Residue replacements in an antibody Fv modelled against GrpE

The binder covered a patch of strands and loops on GrpE, along with the edge of a neighbouring helix. The patch mixed aromatic and aliphatic side chains with charged groups and exposed backbone.

Target sequence: MAKKQKTKKEACDCETIKTELEASAMLAEERLNRIKYLQAEFENYKKGLDRQKEQFEASANKNLIKELLPIIDDMEAAADLSGSEEAKKGYELMLKKLLGTLARIGLKHIECEGKKFDPYYHEAMLSEESEKPEGTVLEELQKGYTLNSSVIRHSKVKVAKNKKHESKEGVEIHGRE

Starting Fv: VH: QVQLVQSGAEVKKPGSSVKVSCKASGGTFSNAIVSWVRQAPGQGLEWMGWIVPNVGLANYAQKFQGRVIITADESSNTAYMELNSLKSEDTAVYYCAKVMDRNPDDPDGSSGGALDIWGQGTMVTVSS VL: DIVLTQTPLSLPVSLGDQASISCRSSQSVVYPDGIYLLHWYLQKPGQSPKLLIYKVSNRASGVPDRFSGSGSGTDFTLKISRVEAEDLGVYFCSQYSPEDGTTFGAGTKLELK

Predicted structure:
Amino acid sequence: MAKKQKTKKEACDCETIKTELEASAMLAEERLNRIKYLQAEFENYKKGLDRQKEQFEASANKNLIKELLPIIDDMEAAADLSGSEEAKKGYELMLKKLLGTLARIGLKHIECEGKKFDPYYHEAMLSEESEKPEGTVLEELQKGYTLNSSVIRHSKVKVAKNKKHESKEGVEIHGRE
Amino acid sequence: QVQLVQSGAEVKKPGSSVKVSCKASGGTFSNAIVSWVRQAPGQGLEWMGWIVPNVGLANYAQKFQGRVIITADESSNTAYMELNSLKSEDTAVYYCAKVMDRNPDDPDGSSGGALDIWGQGTMVTVSS
Amino acid sequence: DIVLTQTPLSLPVSLGDQASISCRSSQSVVYPDGIYLLHWYLQKPGQSPKLLIYKVSNRASGVPDRFSGSGSGTDFTLKISRVEAEDLGVYFCSQYSPEDGTTFGAGTKLELK
């Protein structure tokens, strides 16, 4: 009686239980796949946040260093205008130490003298007639800098202008007739 | 909200010259670089040159050297492109475009000559 | 002279597809610290060109994040993750160099198949 009832119940319930177990196993697998998908989405979101944090940290010094650049310019001018060689050397030593510290952070001076004008690095402030090729940087008027590959201040430059072009206009305009 | 407004369409004879104007509206060219780019019907873009208006420094594509003169009048916020000795193959739409201003929030700090504001274009037709 | 070669010249797509456009420079023009002055523009029919991407990977103001740029050396790519109707038109790459100025590719027409 108990054995048959177990066997009868087990036979009838066995097919039902097997079907329910398969359905439950499929649901469990589906939920596991959803968890893996959500975990991947979370990891991607976290990577995105880490990139934003790195970008913020990389740029955090940018505004401060931009504010320091005019002060560095003034210290260079003060060194050039110093009345004694000892004062001049003192300014130059302090500037060298300051610029060395900023260089370790990623600040680099833009080399521009004698090079062709490049709008990526340079801002042209004035021009001068010269025998050099048109657009050659004749003089650095204000130092430009990069910070970690980013141009944080363009070099302000004087550029060469072709006298031959202006001579043509002058001859046409003379009105001596 | 700077806009570039170009002069109207022109029809020219071969051998003549054309001078297209490009005026900044709602702003100024100050510290800008202005490029000139043309597009023949059904064709791609062809760079002609640029100018730094505040100093009058122009740079020309080799193809146009000797035929094109790019000038600017900073006081009127107007750039000009003059193309001489016109031929039928010079039939094109001529655009002026402003180099993107330096964005202090840009991680790279400089646009690298990218042209972010374009004029509406000026159709120049060269036919006999 | 620098030549920019775009491939393909015509790219038929369905809306929602991913699109990829290649720009190959005939010579590498690199600025210090690995900077390339390579830009992407879209010209819709009857309109002036519009800046999409500057310096390889930087999106211009107002450009949706479905546009992305990548590349280095001589090989550069513009990708559109899901093409929308407003994305149809001709795409141009350009490169600036101190010697040659600006050079444009021939264009890639993105069109419905």

Every structure and outcome here came from computational prediction, with no assay behind it. Numbering is sequential along each chain rather than by an antibody scheme. Each variant was built on the baseline, the best design up to that point, and compared with it.

The first variant was heavy-chain Asn54Trp/light-chain Tyr31Trp. Asn54, in CDR-H2, hydrogen-bonded to the backbone of GrpE Ala124, while Tyr31, in CDR-L1, hydrogen-bonded to GrpE Asp118 and lay against Tyr120 and Tyr121. The modelled interface deteriorated sharply, leaving no reliable pose. Bulky indoles may have been unable to reproduce those polar contacts, though either replacement could have been responsible.

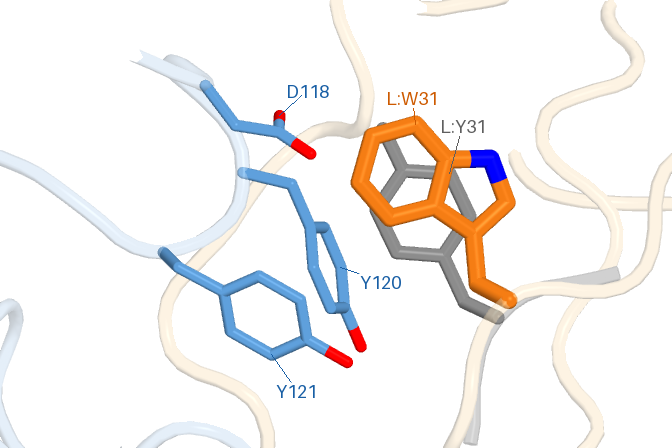
Light-chain Tyr31Trp overlaid on the baseline pose near GrpE Asp118, Tyr120 and Tyr121, with the old side chain gray, the new one orange and target residues blue. In every panel, a dashed line is a polar contact in that particular model; some don't hold up in repeat predictions, and the text doesn't count them.

Heavy-chain Asp106Asn/Ser110Glu changed CDR-H3. The Asp106 backbone bonded to GrpE Lys62, and Ser110 bonded to the target's Tyr120 backbone while touching Tyr120 and Val151. The modelled interface held roughly level, so the baseline stayed. The pose shifted and neither new residue kept a steady contact, which suggests the original contacts were dispensable.

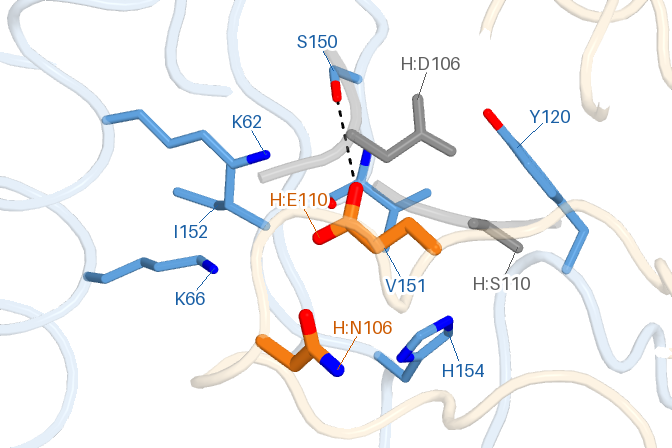
Heavy-chain Asp106Asn/Ser110Glu near GrpE Lys62, Tyr120 and Val151.

In light-chain Asp33Lys/Leu37Phe, both positions lay in CDR-L1. Asp33 formed a salt bridge with GrpE Lys108 and touched Ser149, and Leu37 rested on the target's Tyr120. A large deterioration of the modelled interface followed, with no dependable placement. Lysine facing lysine would be repulsive, but crowding by the phenylalanine was also possible.

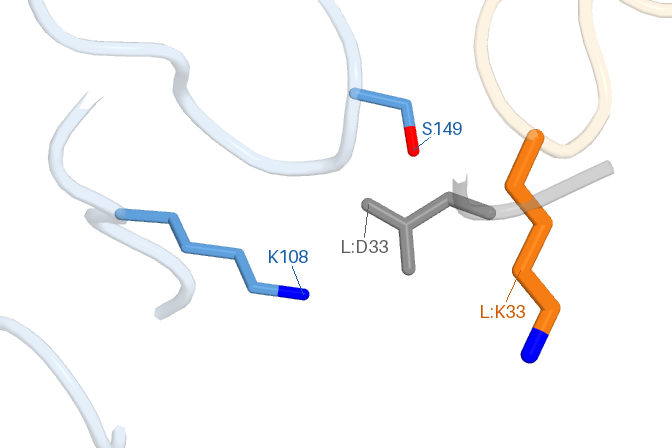
Light-chain Asp33Lys with GrpE Lys108 and Ser149.

Heavy-chain Ile33Phe/Leu57Gly replaced the CDR-H1 residue that sat on GrpE Pro119 and the CDR-H2 residue that covered Phe117, Glu134 and Gly135. The modelled interface deteriorated badly, and the Fv could not be placed with confidence. Glycine presumably left that surface uncovered, while the ring at position 33 may have been too large.

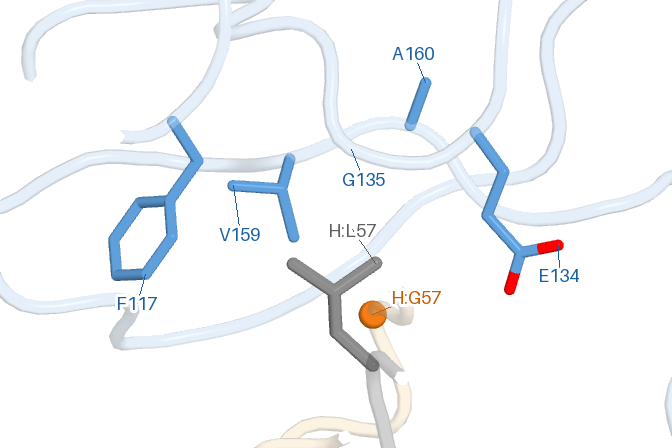
Heavy-chain Leu57Gly beside GrpE Phe117, Glu134 and Gly135.

Next came heavy-chain Asn54Ser/Val55Phe. Asn54 made its bond to the GrpE Ala124 backbone, and Val55 lay along the target's Ala124, Met125 and Leu126. Here the modelled interface deteriorated greatly and no trustworthy pose emerged. Serine may have been too short to reach the backbone, or phenylalanine too big to lie against the strand.

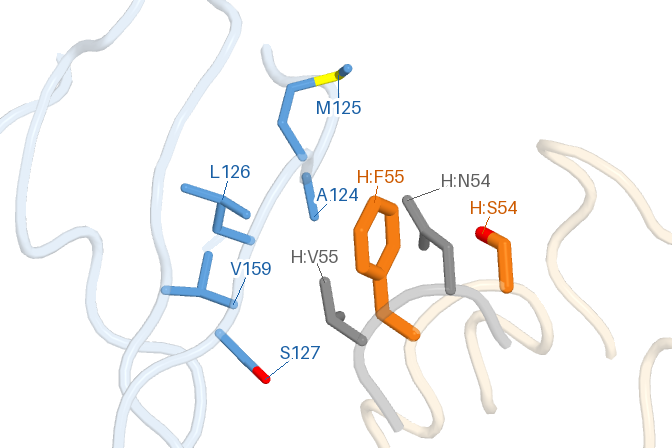
Heavy-chain Asn54Ser/Val55Phe beside GrpE Ala124, Met125 and Leu126.

Heavy-chain Val55Trp/light-chain Ile35Val altered that same valine and a CDR-L1 isoleucine touching GrpE Tyr120. The modelled interface deteriorated severely, without a credible pose. Both aromatics tried at position 55 had now fared poorly, hinting at limited room, although neither was tested alone.

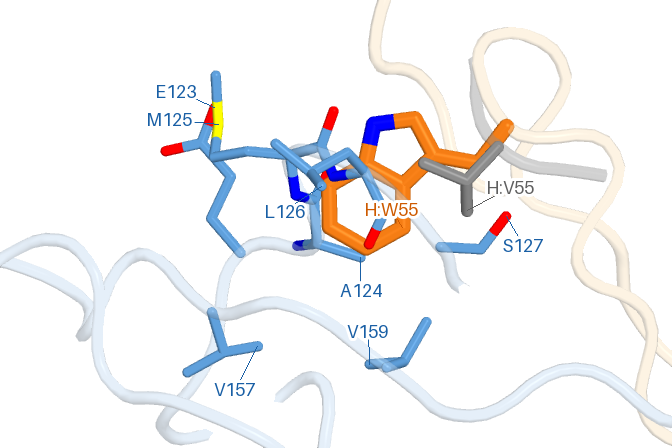
Heavy-chain Val55Trp overlaid on the baseline pose near GrpE Ala124, Met125 and Leu126.

Heavy-chain Leu57Ile/Arg102Lys involved the leucine over GrpE Phe117 and a CDR-H3 arginine that touched the target's Arg153 and hydrogen-bonded to His154. The modelled interface was essentially unchanged, and the baseline remained. Ile57 still met GrpE Phe117 and Glu134 and also reached Val159 and Lys161, while Lys102 touched His154 without the hydrogen bond. Similar size and chemistry probably made both tolerable.

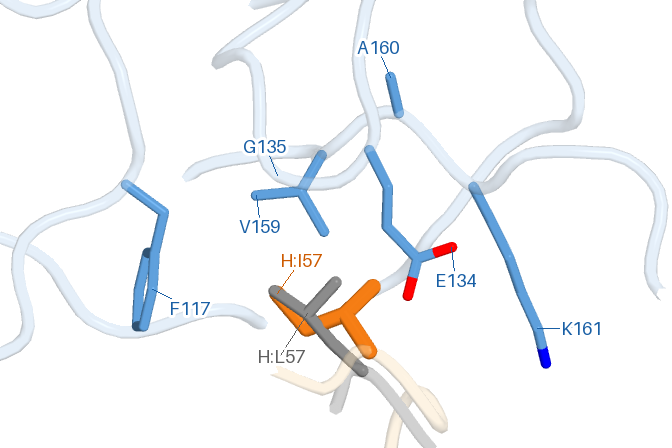
Heavy-chain Leu57Ile among GrpE Phe117, Glu134, Val159 and Lys161.

Heavy-chain Leu57Phe/Gly109Tyr put rings in place of that leucine and of a CDR-H3 glycine that only grazed GrpE Lys62, Ser150 and Val151. The modelled interface deteriorated, and the pose became uncertain. Position 57 may have needed an aliphatic shape, but the tyrosine's effect could not be separated.

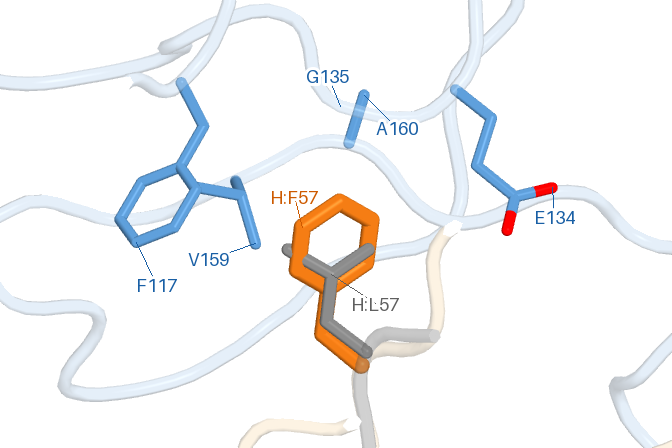
Heavy-chain Leu57Phe near GrpE Phe117, Glu134 and Gly135.

With heavy-chain Gly56Tyr/Leu57Gly, the bulk moved one position along CDR-H2. Gly56 had only brushed GrpE Lys161, whereas Leu57 covered Phe117. The result was a steep deterioration of the modelled interface and no reliable pose. The tyrosine apparently could not stand in for the leucine, and may itself have strained the loop.

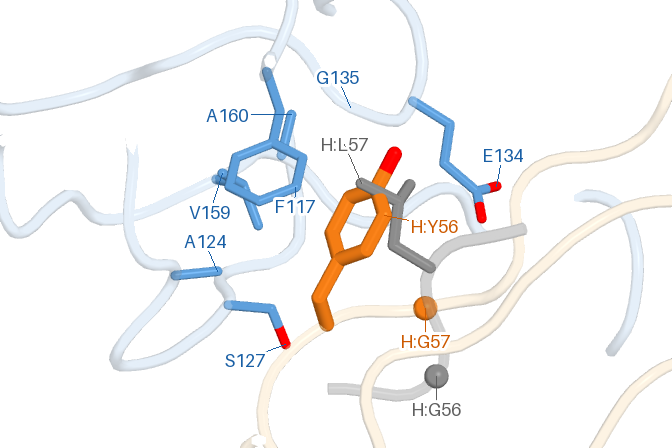
Heavy-chain Gly56Tyr/Leu57Gly near GrpE Phe117, Glu134 and Gly135.

Light-chain Asp33Glu/Pro98Asn lengthened the acid paired with GrpE Lys108 and replaced a CDR-L3 proline whose backbone bonded to the target's Lys116. The modelled interface improved, and this variant became the baseline. In a shifted pose, Glu33 kept the salt bridge and added hydrogen bonds with GrpE Ser149. Asn98 bonded to the target's Phe117 backbone and touched Asp118. Longer reach and an amide donor, which proline lacks, could each have helped.

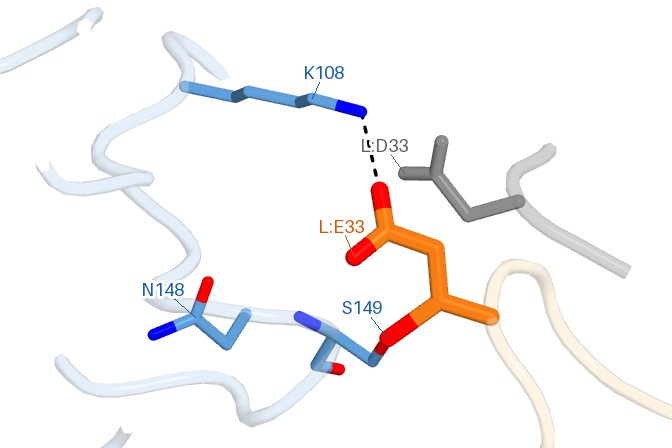
Light-chain Asp33Glu with GrpE Lys108, Asn148 and Ser149.

Heavy-chain Pro107Glu/Gly109Leu followed. The Pro107 backbone now bonded to GrpE Lys62, and Gly109 skimmed Lys62, Val151 and His154. The modelled interface improved, so both replacements were carried forward. Glu107 touched GrpE Ser59, while Leu109 made a backbone-to-backbone bond with Val151 and leaned on Ile152. Heavy-chain Asp108 also gained a bond to the target's Tyr120. The pair seemed to settle CDR-H3 against the strand, with leucine supplying hydrophobic cover.

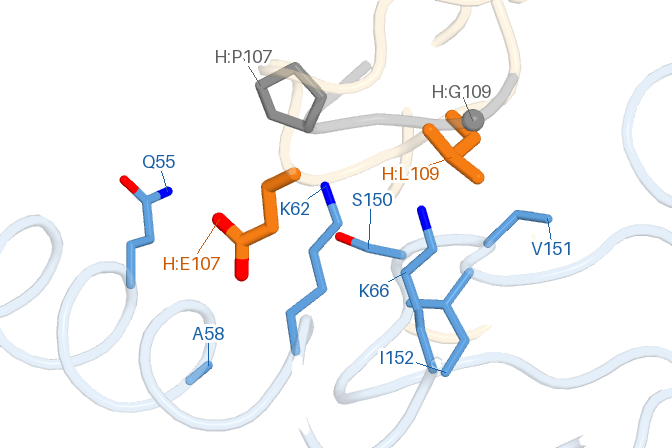
Heavy-chain Pro107Glu/Gly109Leu near GrpE Lys62, Val151 and Ile152.

Heavy-chain Glu107His/Asp108Trp removed the acid touching GrpE Ser59 and the one bonded to the target's Tyr120 and Val151 backbone. The modelled interface deteriorated by a wide margin. The pose moved, His107 had no steady partner, and Trp108 lay on GrpE Pro119. Heavy-chain Leu109 lost its backbone pairing, and heavy-chain Arg102 lost a salt bridge to GrpE Glu123. The new rings probably disrupted the loop's polar network.

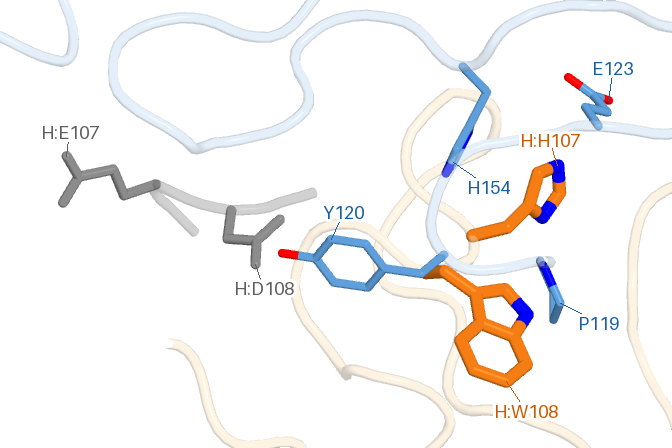
Heavy-chain Glu107His/Asp108Trp near GrpE Pro119, Tyr120 and Glu123, with the earlier binder overlaid on the new pose.

In heavy-chain Trp50Phe/Leu109Lys, the original tryptophan, in CDR-H2, spanned GrpE Phe117 and Pro119, and the leucine sat on Ile152. This time the modelled interface deteriorated. Phe50 reached only Pro119, while Lys109 kept both the backbone bond and the Ile152 contact. The smaller ring, or a positive charge near the target's lysines, may explain the decline.

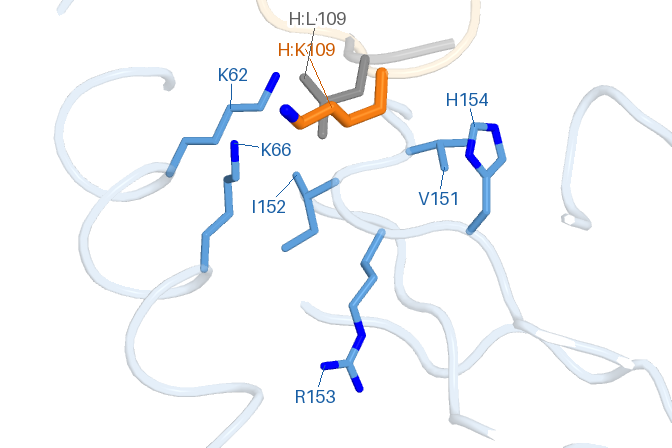
Heavy-chain Leu109Lys near GrpE Lys62, Lys66, Val151 and Ile152.

Heavy-chain Pro53Val/light-chain Pro32Gly exchanged a CDR-H2 proline with no steady target contact and a CDR-L1 proline resting on GrpE Tyr121. The modelled interface improved, making this the new baseline. Val53 made no lasting contact, and Gly32 only grazed GrpE Tyr121 and Ser149, so their own contacts did not explain the gain. The loops may have relaxed, since light-chain Tyr96 now bonded to GrpE Asp118 and heavy-chain Asp108 lay against Tyr120.

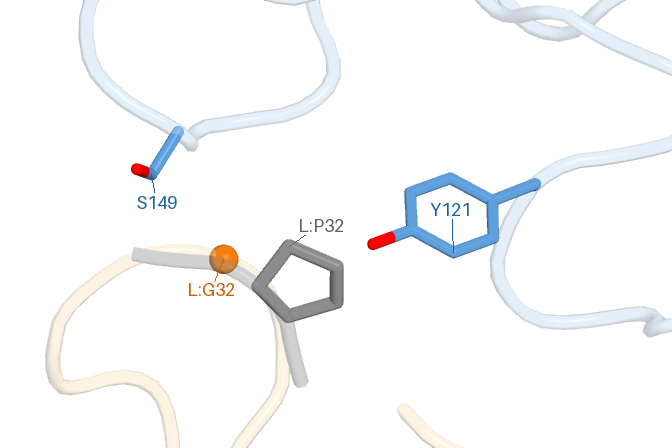
Light-chain Pro32Gly beside GrpE Tyr121 and Ser149.

Heavy-chain Asp106Ala/Gly113Leu changed the CDR-H3 residue whose backbone bonded to GrpE Lys62 and a glycine with no steady partner. The modelled interface neither improved nor deteriorated appreciably, and the variant was not adopted. Ala106 kept the bond, which needed no side chain. Leu113 reached GrpE Pro119, but light-chain Tyr31 and Tyr96 lost contacts with the target's Asp118, perhaps cancelling any benefit.

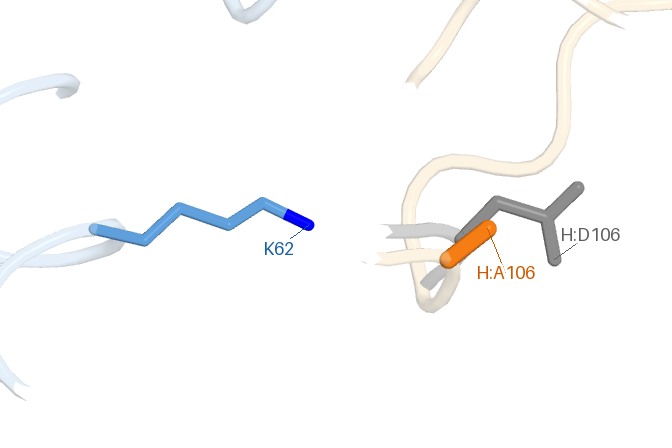
Heavy-chain Asp106Ala with GrpE Lys62.

Heavy-chain Asp105Glu/Leu109Arg replaced an acid that scarcely met GrpE Lys62 and the leucine on Ile152. The modelled interface deteriorated heavily. Glu105 found no steady partner. Arg109 kept the leucine's contacts but brought its charge close to GrpE Lys66. Repulsion was a plausible cause and would fit the lysine variant too, though neither was isolated.

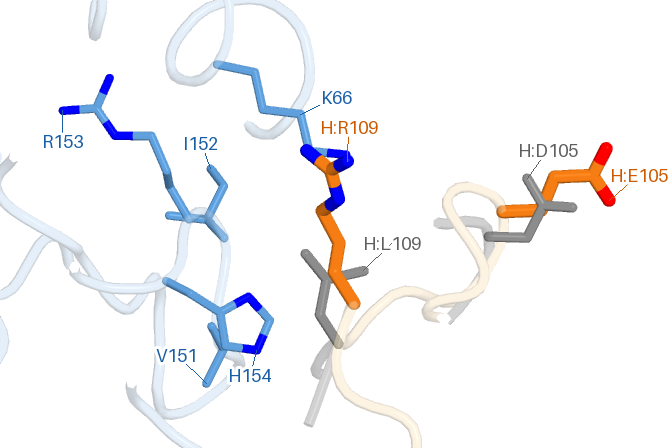
Heavy-chain Asp105Glu/Leu109Arg near GrpE Lys66, Val151 and Ile152.

The best design combined heavy-chain Pro53Val/Pro107Glu/Gly109Leu with light-chain Pro32Gly/Asp33Glu/Pro98Asn. Its modelled interface was confidently predicted and much improved over the start.

Final Fv: VH: QVQLVQSGAEVKKPGSSVKVSCKASGGTFSNAIVSWVRQAPGQGLEWMGWIVVNVGLANYAQKFQGRVIITADESSNTAYMELNSLKSEDTAVYYCAKVMDRNPDDEDLSSGGALDIWGQGTMVTVSS VL: DIVLTQTPLSLPVSLGDQASISCRSSQSVVYGEGIYLLHWYLQKPGQSPKLLIYKVSNRASGVPDRFSGSGSGTDFTLKISRVEAEDLGVYFCSQYSNEDGTTFGAGTKLELK

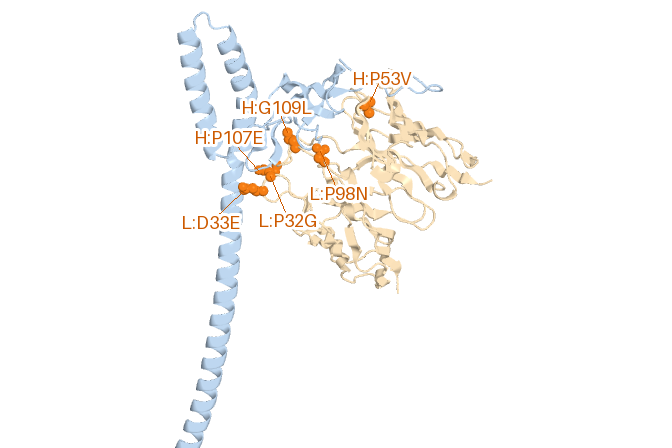
The final complex, with GrpE pale blue, the Fv pale orange and side chains that differ from the start as orange spheres.

The predictions favored a binder that covered the GrpE loop from Phe117 to Tyr121 and hydrogen-bonded to the backbone around it. On the heavy chain, that meant Trp50 over the target's Phe117 and Pro119, Asn54 and a compact Val55 at Ala124, and leucine or isoleucine at 57. In CDR-H3, the models favored Asp108 at the target's Tyr120 and Leu109 against Val151 and Ile152, while position 106 was permissive. On the light chain, they favored Tyr31 and Tyr96 at GrpE Asp118, aliphatic residues at 35 and 37 against Tyr120, and Asn98 at the Phe117 backbone. They also preferred an acid at light-chain 33, although the final model no longer showed its salt bridge.

The predictions argued against aromatics at heavy-chain 54, 55, 57 or 108, glycine at heavy-chain 57, and positive charge at heavy-chain 109 or light-chain 33, near the target's lysines. Because replacements always came in pairs, each single-position preference remained an inference.